In silico affinity maturation of a nanobody against a MerR-family regulator

The target is a DNA-binding transcriptional regulator of the MerR family, whose members typically bind promoter DNA through a helix-turn-helix domain. The binder is a nanobody, a single antibody domain that makes contact mainly through three loops, CDR1 to CDR3. Residues are numbered sequentially along each chain shown.

Target sequence: MRIGELATRTGASVRSIRYYESQGLLEANRTSSGQRVFDARAVERVALIRRLLDAGLGSRAILDVLPCLTDPTLRTPYLARRLGEERARILAEADQLTRTAAALERVIVDLAAVPEKIPSDRQGIEP

Starting nanobody: DVQLQASGGGSVQAGGSLRLSCVASQNVFSGAYTGWYRQVPGSQRERVALIHHDFTDYAGSVEGRFTISRDNAKNSIYLQMNNLKPEDSAVYYCRAYRYHDYWGQGTQVTVSS

Predicted complex (target, then binder):
């Protein structure tokens, strides 16, 4: 199928499908005229990629775990460990963003507490 | 094109040892789920050993007796099979799977009692 049909069937944009290809998550064949074509399994593969991206996994992690999701013989304790590592990374990032937001709140509070008046030494200066 | 060539099979008496080799025409084992499967006529293929990065896993029936290894410089994986039993007789296939699913042609192992 062509890239437009793949986009329609999966709900992904053409831009997203090109991105997945550029990251090695998806592979197209070329026609004799050089046009991209995808085999029938590409629909399911794009759907899996989108689910994993929605879960916060990066492209490298997705590439590492996709075979386990398509073949039950590859579902070993490694999969649980690998996904657990990604979850821990996401939690660490969430914690860092929370700290960053708290730091900005302190800046906002400090700026709101600054007096509008010129400091006492400057108030003594004649026009 | 990627081709996997399995070798090292043969006939051996129970208690014996064999070492299977699988050489790839390109570097396909690095980062892939790679391993050995076996099949007897009339049955489905079963996974015997798996290696992925530094993780290994074995079927319970072969644990302690078989060892998988990978040599990325030689584009090869190996299966050292010790203390062979008649139940281990099968065609053994090597596999590399990351995006593309590559299989070797198989090598016959026959263990006589």
């Amino acid at each position: 199928m062509r890239i437009g049909e793949l986009a329609t069937r999966t709900g992904a944009s053409v831009r997203s499908i090109r991105y997945y290809e550029s990251q090695g998550l998806l592979e197209a064949n070329r026609t004799s005229s050089g046009q991209r074509v995808f085999d029938a399994r590409a629909v399911e593969r794009v759907a899996l990629i989108r689910r994993l991206l929605d879960a916060g996994l990066g492209s490298r992690a997705i590439l590492d775990v996709l075979p386990c999701l398509t073949d039950p013989t590859l579902r070993t304790p490694y999969l649980a460990r690998r996904l657990g590592e990604e979850r821990a990374r996401i939690l660490a990032e969430a914690d860092q963003l929370t700290r960053t937001a708290a730091a900005l709140e302190r800046v906002i509070v400090d700026l709101a507490a600054v007096p509008e008046k010129i400091p006492s030494d400057r108030q003594g200066i004649e026009p | 094109d990627v081709q996997l060539q399995a070798s090292g099979g043969g006939s051996v008496q129970a208690g014996g040892s064999l070492r299977l080799s699988c050489v790839a025409s390109q570097n396909v084992f690095s980062g892939a789920y790679t391993g050995w499967y076996r099949q007897v006529p009339g049955s489905q293929r079963e996974r015997v050993a798996l290696i992925h990065h530094d993780f290994t896993d074995y079927a319970g029936s072969v644990e302690g007796r078989f060892t998988i290894s990978r040599d990325n410089a030689k584009n090869s994986i190996y299966l050292q099979m010790n203390n062979l039993k008649p139940e281990d007789s099968a065609v053994y296939y090597c596999r590399a799977y990351r995006y593309h699913d590559y299989w070797g042609q198989g090598t016959q192992v026959t263990v006589s009692s």

The site combines two kinds of surface. Helical residues P67, C68, P77 and Y78, with L74 from a nearby loop, offer greasy and aromatic contacts. Around them lie charged residues: acidic E27, D39, D64 and D71, and basic R41, R45 and R81. Each variant below was built on the current lead and replaced it only if its computed binding was better. Structures and effects alike came from computation, and no experiment has confirmed them.

Variant 1: Y33W/D57N/Y97I/R98Y. Together these swaps were predicted to improve binding, and the variant became the current lead. In CDR1, W33 kept Y33's contacts with the target's P67, C68, L74 and Y78 and its H-bond to the backbone of D64. In CDR2, N57 still touched T76. In CDR3, I97 kept P67 and L74 but lost an H-bond to T70, while Y98 gave up R98's contact with L63. The binder's R95, already salt-bridged to D71, gained an H-bond to T73. A larger aromatic at 33 may suit this greasy patch, but the four effects cannot be separated.

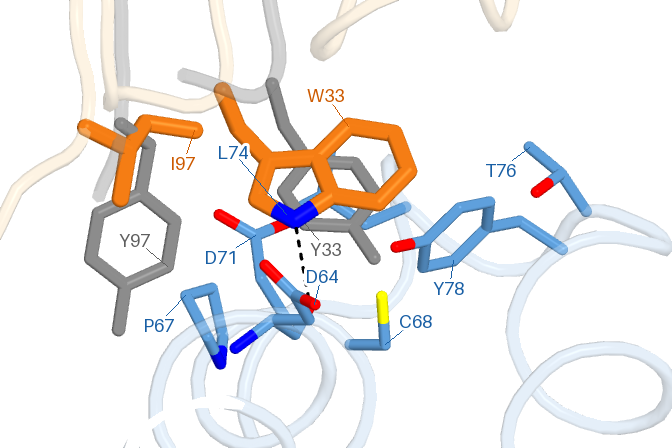
Y33W and Y97I, with old side chains in gray, new ones in orange and target residues in blue, among them D64, P67, L74 and Y78. These views use one predicted model apiece and draw its polar contacts as dashes; the text follows the consensus of the predictions, so the two can differ.

Variant 2: T34V. Computed binding was essentially unchanged, so the current lead stayed. Position 34 is in CDR1, next to W33, but neither threonine nor valine had a steady contact with the target. The model did place the binder's D101 close to the target's D71. Two like charges there could carry a small cost, though the contacts settle little.

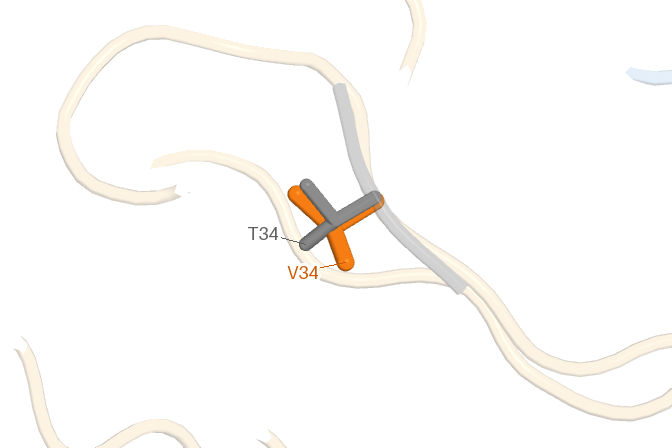
T34V in CDR1, with no target residue close enough to be drawn.

Variant 3: W33S/F55D/Y99V/H100K. This combination was computed to be strongly unfavorable, and the lead was kept. In the lead, W33 covered P67, C68, L74 and Y78, F55 in CDR2 lay against T76 and Y78, Y99 in CDR3 packed on L26, E27 and R45, and H100 bonded to E27. The variant's pose was too uncertain to read new contacts from. Three aromatic side chains were lost at once, which probably hurt, but no single swap can be blamed.

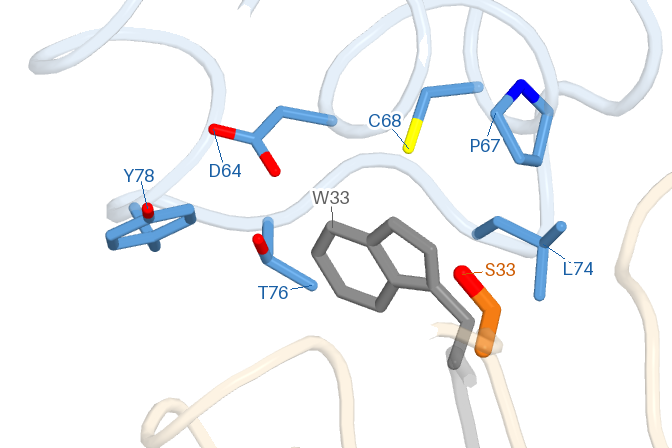
W33S in CDR1, near target residues D64, P67, C68, L74 and Y78.

Variant 4: H100N. This single swap was predicted to improve binding, and it was carried forward. H100, in CDR3, had bonded to and packed against the target's E27. N100 kept an H-bond to E27 and added one to R41. Its neighbor Y99 also gained contact with D39, including an H-bond, and its backbone bonded to R41. A small polar amide can pair with both an acid and a base, which may be why asparagine suited this spot.

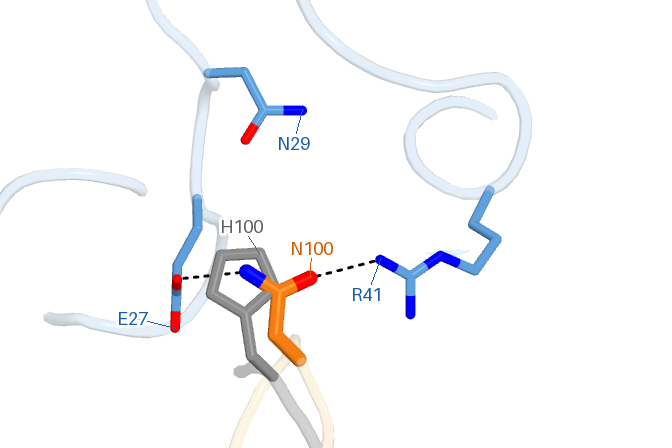
H100N in CDR3, with target residues E27, N29 and R41.

Variant 5: L50S/H52N/N57Q/Y99D. Computed binding went down sharply, and the lead was unchanged. Three of these positions are in CDR2: L50 packed on L74, H52 bonded to D64 and lay on Y78, and N57 touched T76. Y99, in CDR3, packed across L26, E27, D39, R41 and R45. No trustworthy arrangement emerged for the replacements. Serine and aspartate offer less greasy surface than leucine and tyrosine, a likely but unseparated part of the loss.

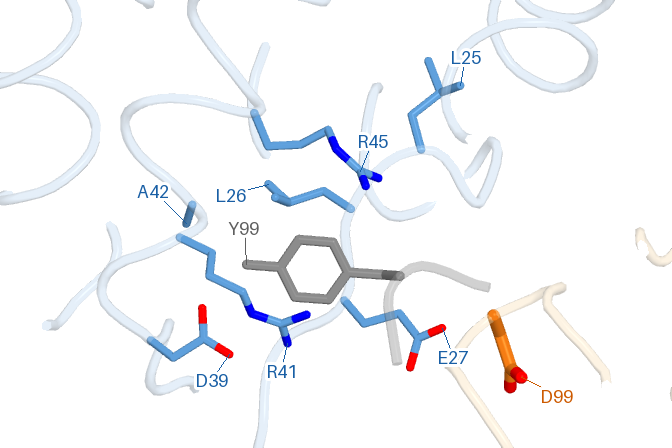
Y99D laid onto the earlier design's pose, near target residues L26, E27, D39, R41 and R45.

Variant 6: L50E/F55Y/Y98F/Y99E. The set was predicted to impair binding severely, so it was set aside. It put an acid in place of L50, which had rested on the target's L74, and another in place of the broad aromatic Y99. F55 had packed on T76 and Y78, whereas Y98 had only grazed E27. The new pose could not be relied on. Charge at 50, facing a greasy leucine, is a plausible problem, but the swaps were not tested apart.

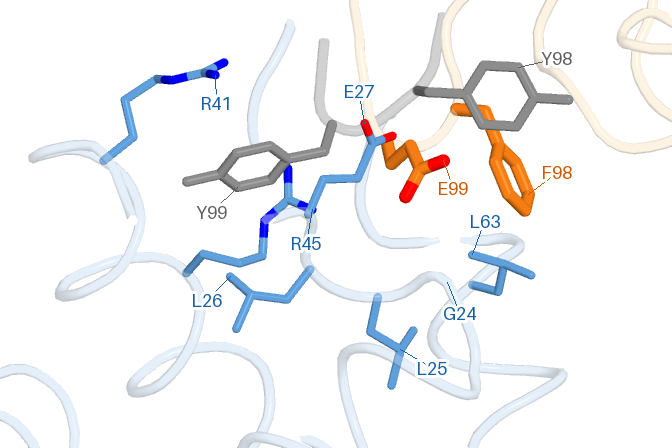
Y99E and Y98F laid onto the earlier design's pose, near target residues L26, E27, R41, R45 and L63.

Variant 7: H53A. The swap was computed to be neutral, and the lead stayed as it was. H53, in CDR2, had formed an H-bond to the target's D64, and A53 made no steady contact at all. That bond therefore seems to contribute little to predicted binding, perhaps because W33 and H52 also bond to D64.

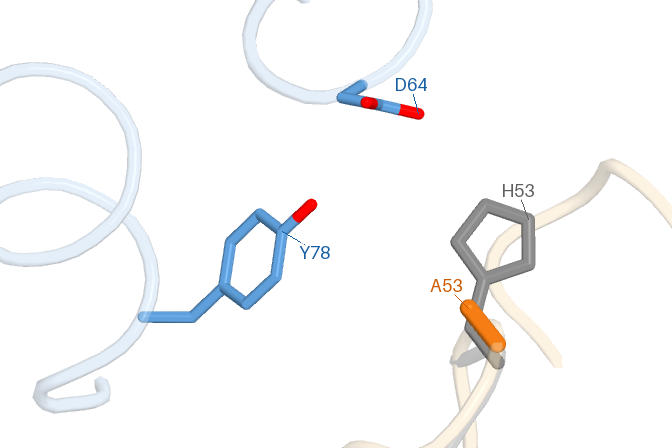
H53A in CDR2, with target residues D64 and Y78.

Variant 8: W33F. Alone, this swap was computed to be highly unfavorable, and W33 was retained. W33 bonded to the backbone of D64 and packed on P67, C68, L74 and Y78. Phenylalanine is aromatic too, but it is smaller and cannot form that H-bond with its side chain. Either difference could explain the result, although the variant's own pose was not dependable.

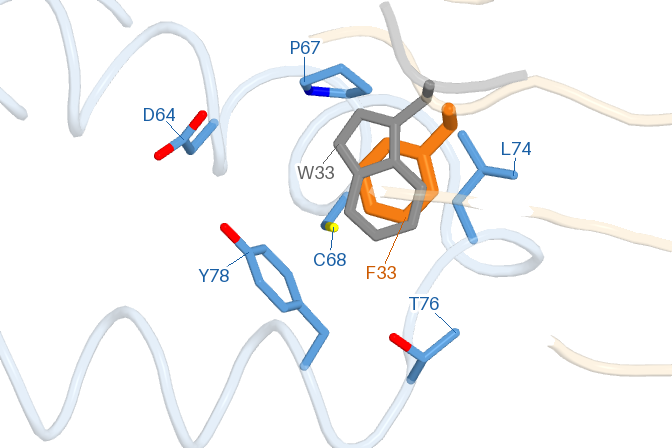
W33F in CDR1, with target residues D64, P67, C68, L74 and Y78.

Variant 9: D54R. Reversing this charge left computed binding about where it was, and the lead did not change. Position 54 is in CDR2, and neither aspartate nor arginine held a steady contact with the target. With no partner on either side of the swap, a flat result is unsurprising.

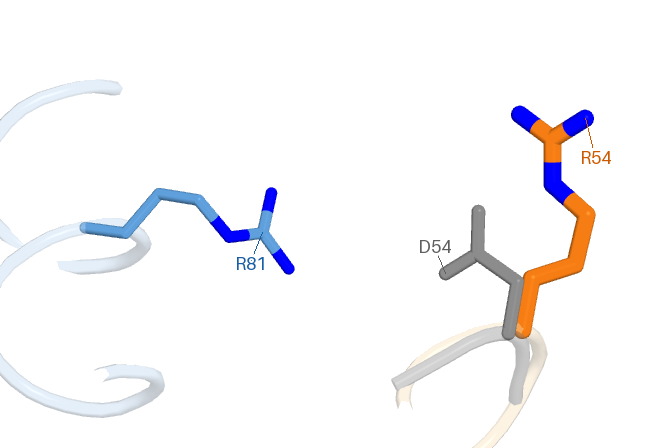
D54R in CDR2, with target residue R81.

Variant 10: F55Y/R95S/I97V/Y98W. Together these swaps were predicted to weaken binding, and the lead was kept. Y55 held on to T76 and Y78 and added an H-bond to T76 and contact with R81. V97 still packed on L74, and W98 made only slight contacts. S95, however, lost both the salt bridge to D71 and the H-bond to T73. Losing that charge pair is a reasonable suspect, not a proven cause.

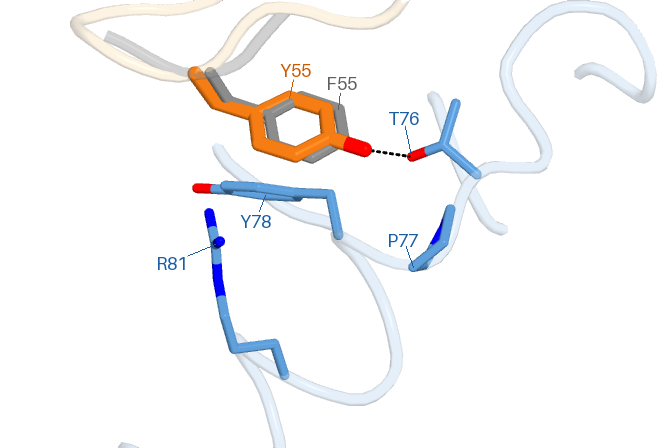
F55Y in CDR2, with target residues T76, P77, Y78 and R81.

Variant 11: R95H. Computed binding fell steeply, and R95 stayed in the lead. In CDR3, R95 formed a salt bridge with D71 and an H-bond to T73. H95 hardly met D71. Y99 also lost its packing on D39 and its backbone H-bond to R41, while I97 gained contact with D71. Histidine is shorter than arginine and is mostly uncharged at neutral pH, so it probably makes a poor partner for D71.

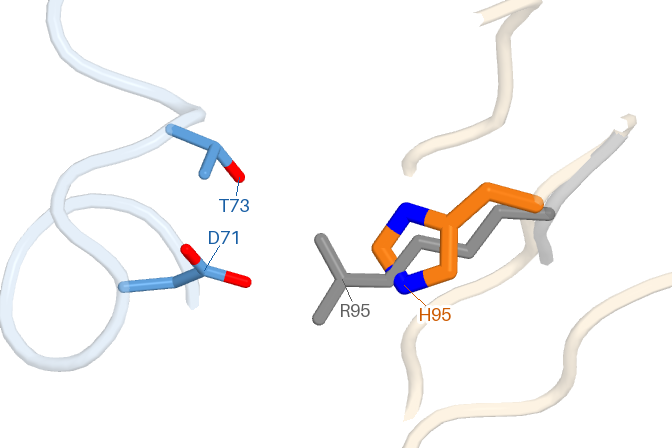
R95H in CDR3, with target residues D71 and T73.

Variant 12: H52Q/Y98F/Y99K/Y102G. This group was computed to be strongly unfavorable and was not adopted. H52 had bonded to D64 and packed on Y78, and Y99 had been the broadest contact in CDR3. Y98 and Y102 had only brushed E27. The variant gave no clear pose. Lysine lacks tyrosine's aromatic face, which may matter at 99, but four swaps were made together.

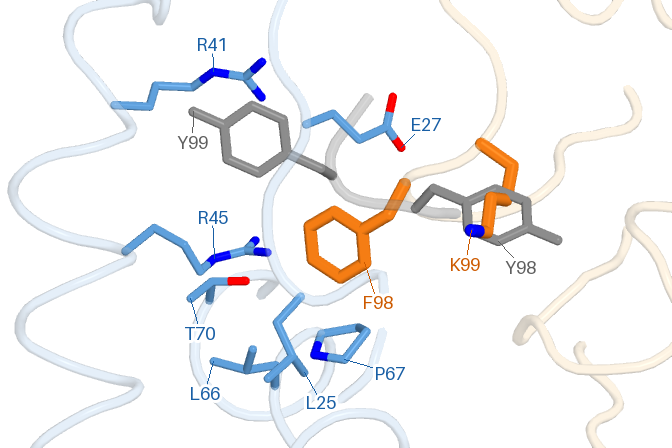
Y99K and Y98F laid onto the earlier design's pose, near target residues E27, R41, R45, L66 and P67.

Variant 13: R95Y. The swap was predicted to impair binding badly, and the lead was left alone. Tyrosine is large and can form H-bonds, but it has no positive charge to offer the target's D71. The likely loss of the salt bridge fits the result, though the modelled pose was too unsure to show what replaced it.

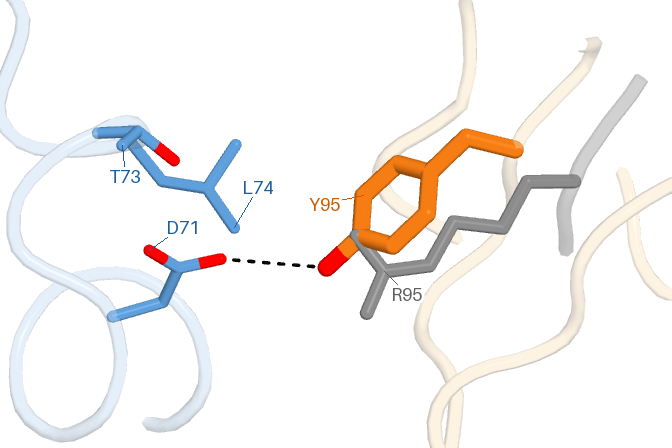
R95Y in CDR3, with target residues D71, T73 and L74.

Variant 14: R95E. This charge reversal sent computed binding down by a large margin, and R95 was kept. Glutamate would bring a negative charge to the place where arginine had paired with the acidic D71. Repulsion is the expected consequence, although no reliable pose was available to confirm it.

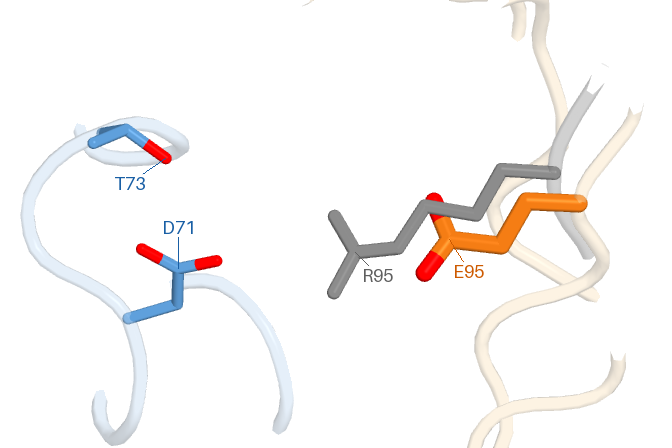
R95E in CDR3, with target residues D71 and T73.

Variant 15: L50F/H52Y/D54E/I97F. The combination was computed to be markedly unfavorable, and the lead remained. Several contacts actually grew: F97 packed on P67, D71 and L74, and Y98 reached L63 and P67. But F50 moved from L74 to T76, Y52 lost Y78, and W33 and H53 both lost their H-bonds to D64. The added bulk may have disturbed the fit around W33, though the swap responsible is unknown.

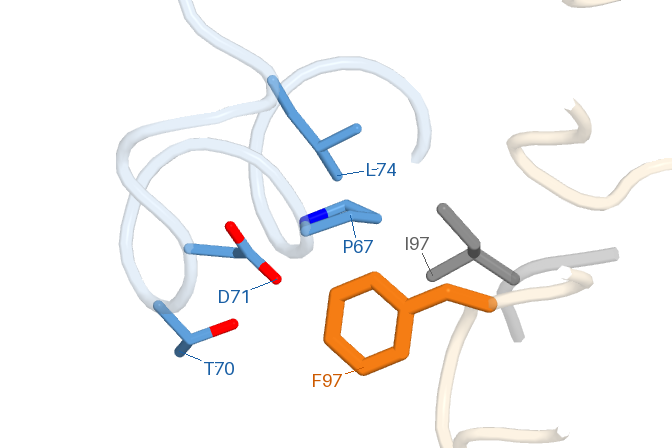
I97F in CDR3, with target residues P67, T70, D71 and L74.

Variant 16: T34V. Tried again, now on a lead carrying N100, this swap was predicted to improve binding, and it was carried forward. As before, neither side chain at 34 had a steady contact with the target. The listed contacts do not explain the gain, nor why the same swap had been neutral with H100.

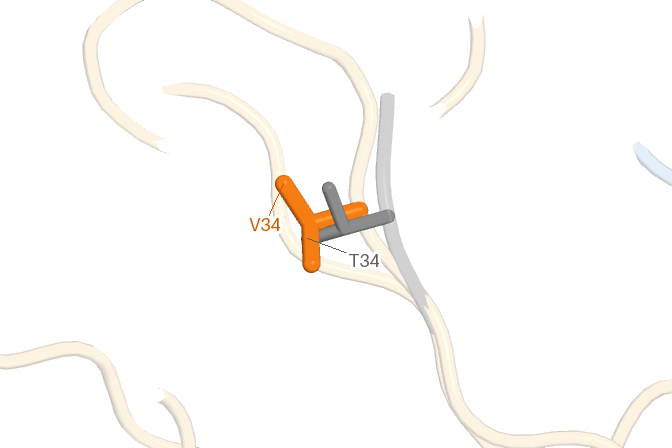
T34V in CDR1 of the lead carrying N100, with no target residue close enough to be drawn.

Variant 17: W33F/H52L/H53N/F55Y. Computed binding dropped heavily, so the lead was retained. F33 still packed on D64, P67 and Y78 but lost C68, L74 and the H-bond to the backbone of D64. L52 kept Y78 without bonding to D64, while N53 bonded to both D64 and Y78. Y55 gave up T76 and R81, and Y99 lost L26, E27 and its H-bond to D39. The smaller ring at 33 probably contributed, as W33F had been unfavorable alone.

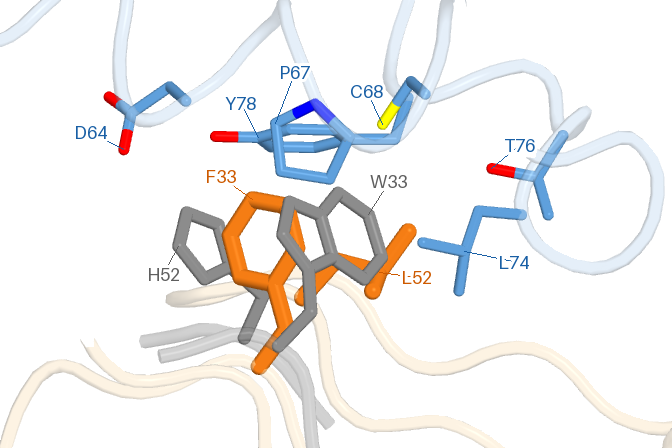
W33F and H52L, with target residues D64, P67, C68, L74 and Y78.

Variant 18: W33F/F55Y/Y98R/N100D. The set was predicted to be severely damaging, and the lead stood. It again removed W33, and it replaced N100, which had bonded to both E27 and R41, with an acid. Aspartate might still attract R41 but would tend to repel E27. No firm pose was obtained, and only the W33F part had been tested alone.

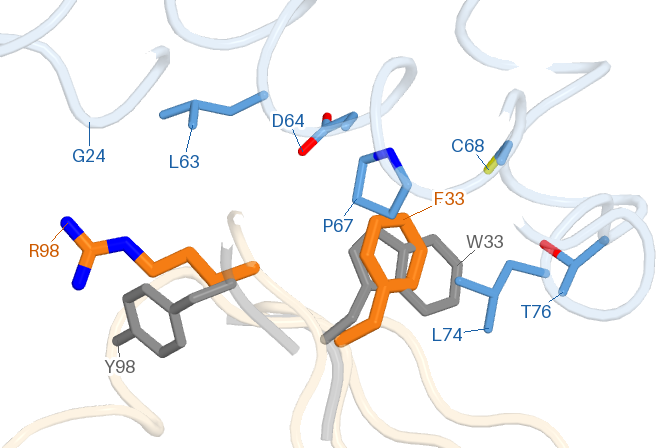
W33F and Y98R, with target residues G24, L63, D64, P67 and L74.

The best design overall was the lead set by the second T34V variant. It carries Y33W, T34V, D57N, Y97I, R98Y and H100N, and its predicted binding is far better than the starting nanobody's, with moderate confidence in the modelled interface.

Final nanobody: DVQLQASGGGSVQAGGSLRLSCVASQNVFSGAWVGWYRQVPGSQRERVALIHHDFTNYAGSVEGRFTISRDNAKNSIYLQMNNLKPEDSAVYYCRAIYYNDYWGQGTQVTVSS

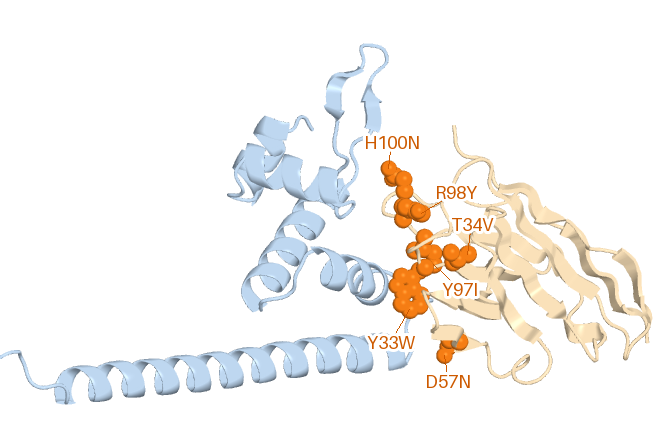
The whole final complex, with the target in pale blue, the nanobody in pale orange and the side chains that differ from the start as orange spheres.

What does this target want from a binder? The predictions most clearly favor tryptophan at 33, over the greasy patch of P67, C68, L74 and Y78, since even phenylalanine was strongly unfavorable alone. They equally favor arginine at 95, facing D71: histidine, tyrosine and glutamate each failed there singly. At 100, asparagine was favored over histidine, with E27 and R41 both in reach; lysine and aspartate appeared only in unfavorable combinations.

Other lessons are less certain because swaps came together. A broad aromatic at 99 looks valuable among L26, E27, D39, R41 and R45, as every set replacing it with valine or a charged residue did badly. Leucine at 50, histidine at 52, phenylalanine at 55 and a modest greasy residue at 97 are sensible to keep, but none was tested alone. Positions 53 and 54 tolerated the single swaps tried, while valine at 34 helped only in the later lead, for reasons the contacts do not show. The predictions advise against shrinking the aromatic at 33, removing the positive charge facing D71, or judging a variant by its number of contacts alone.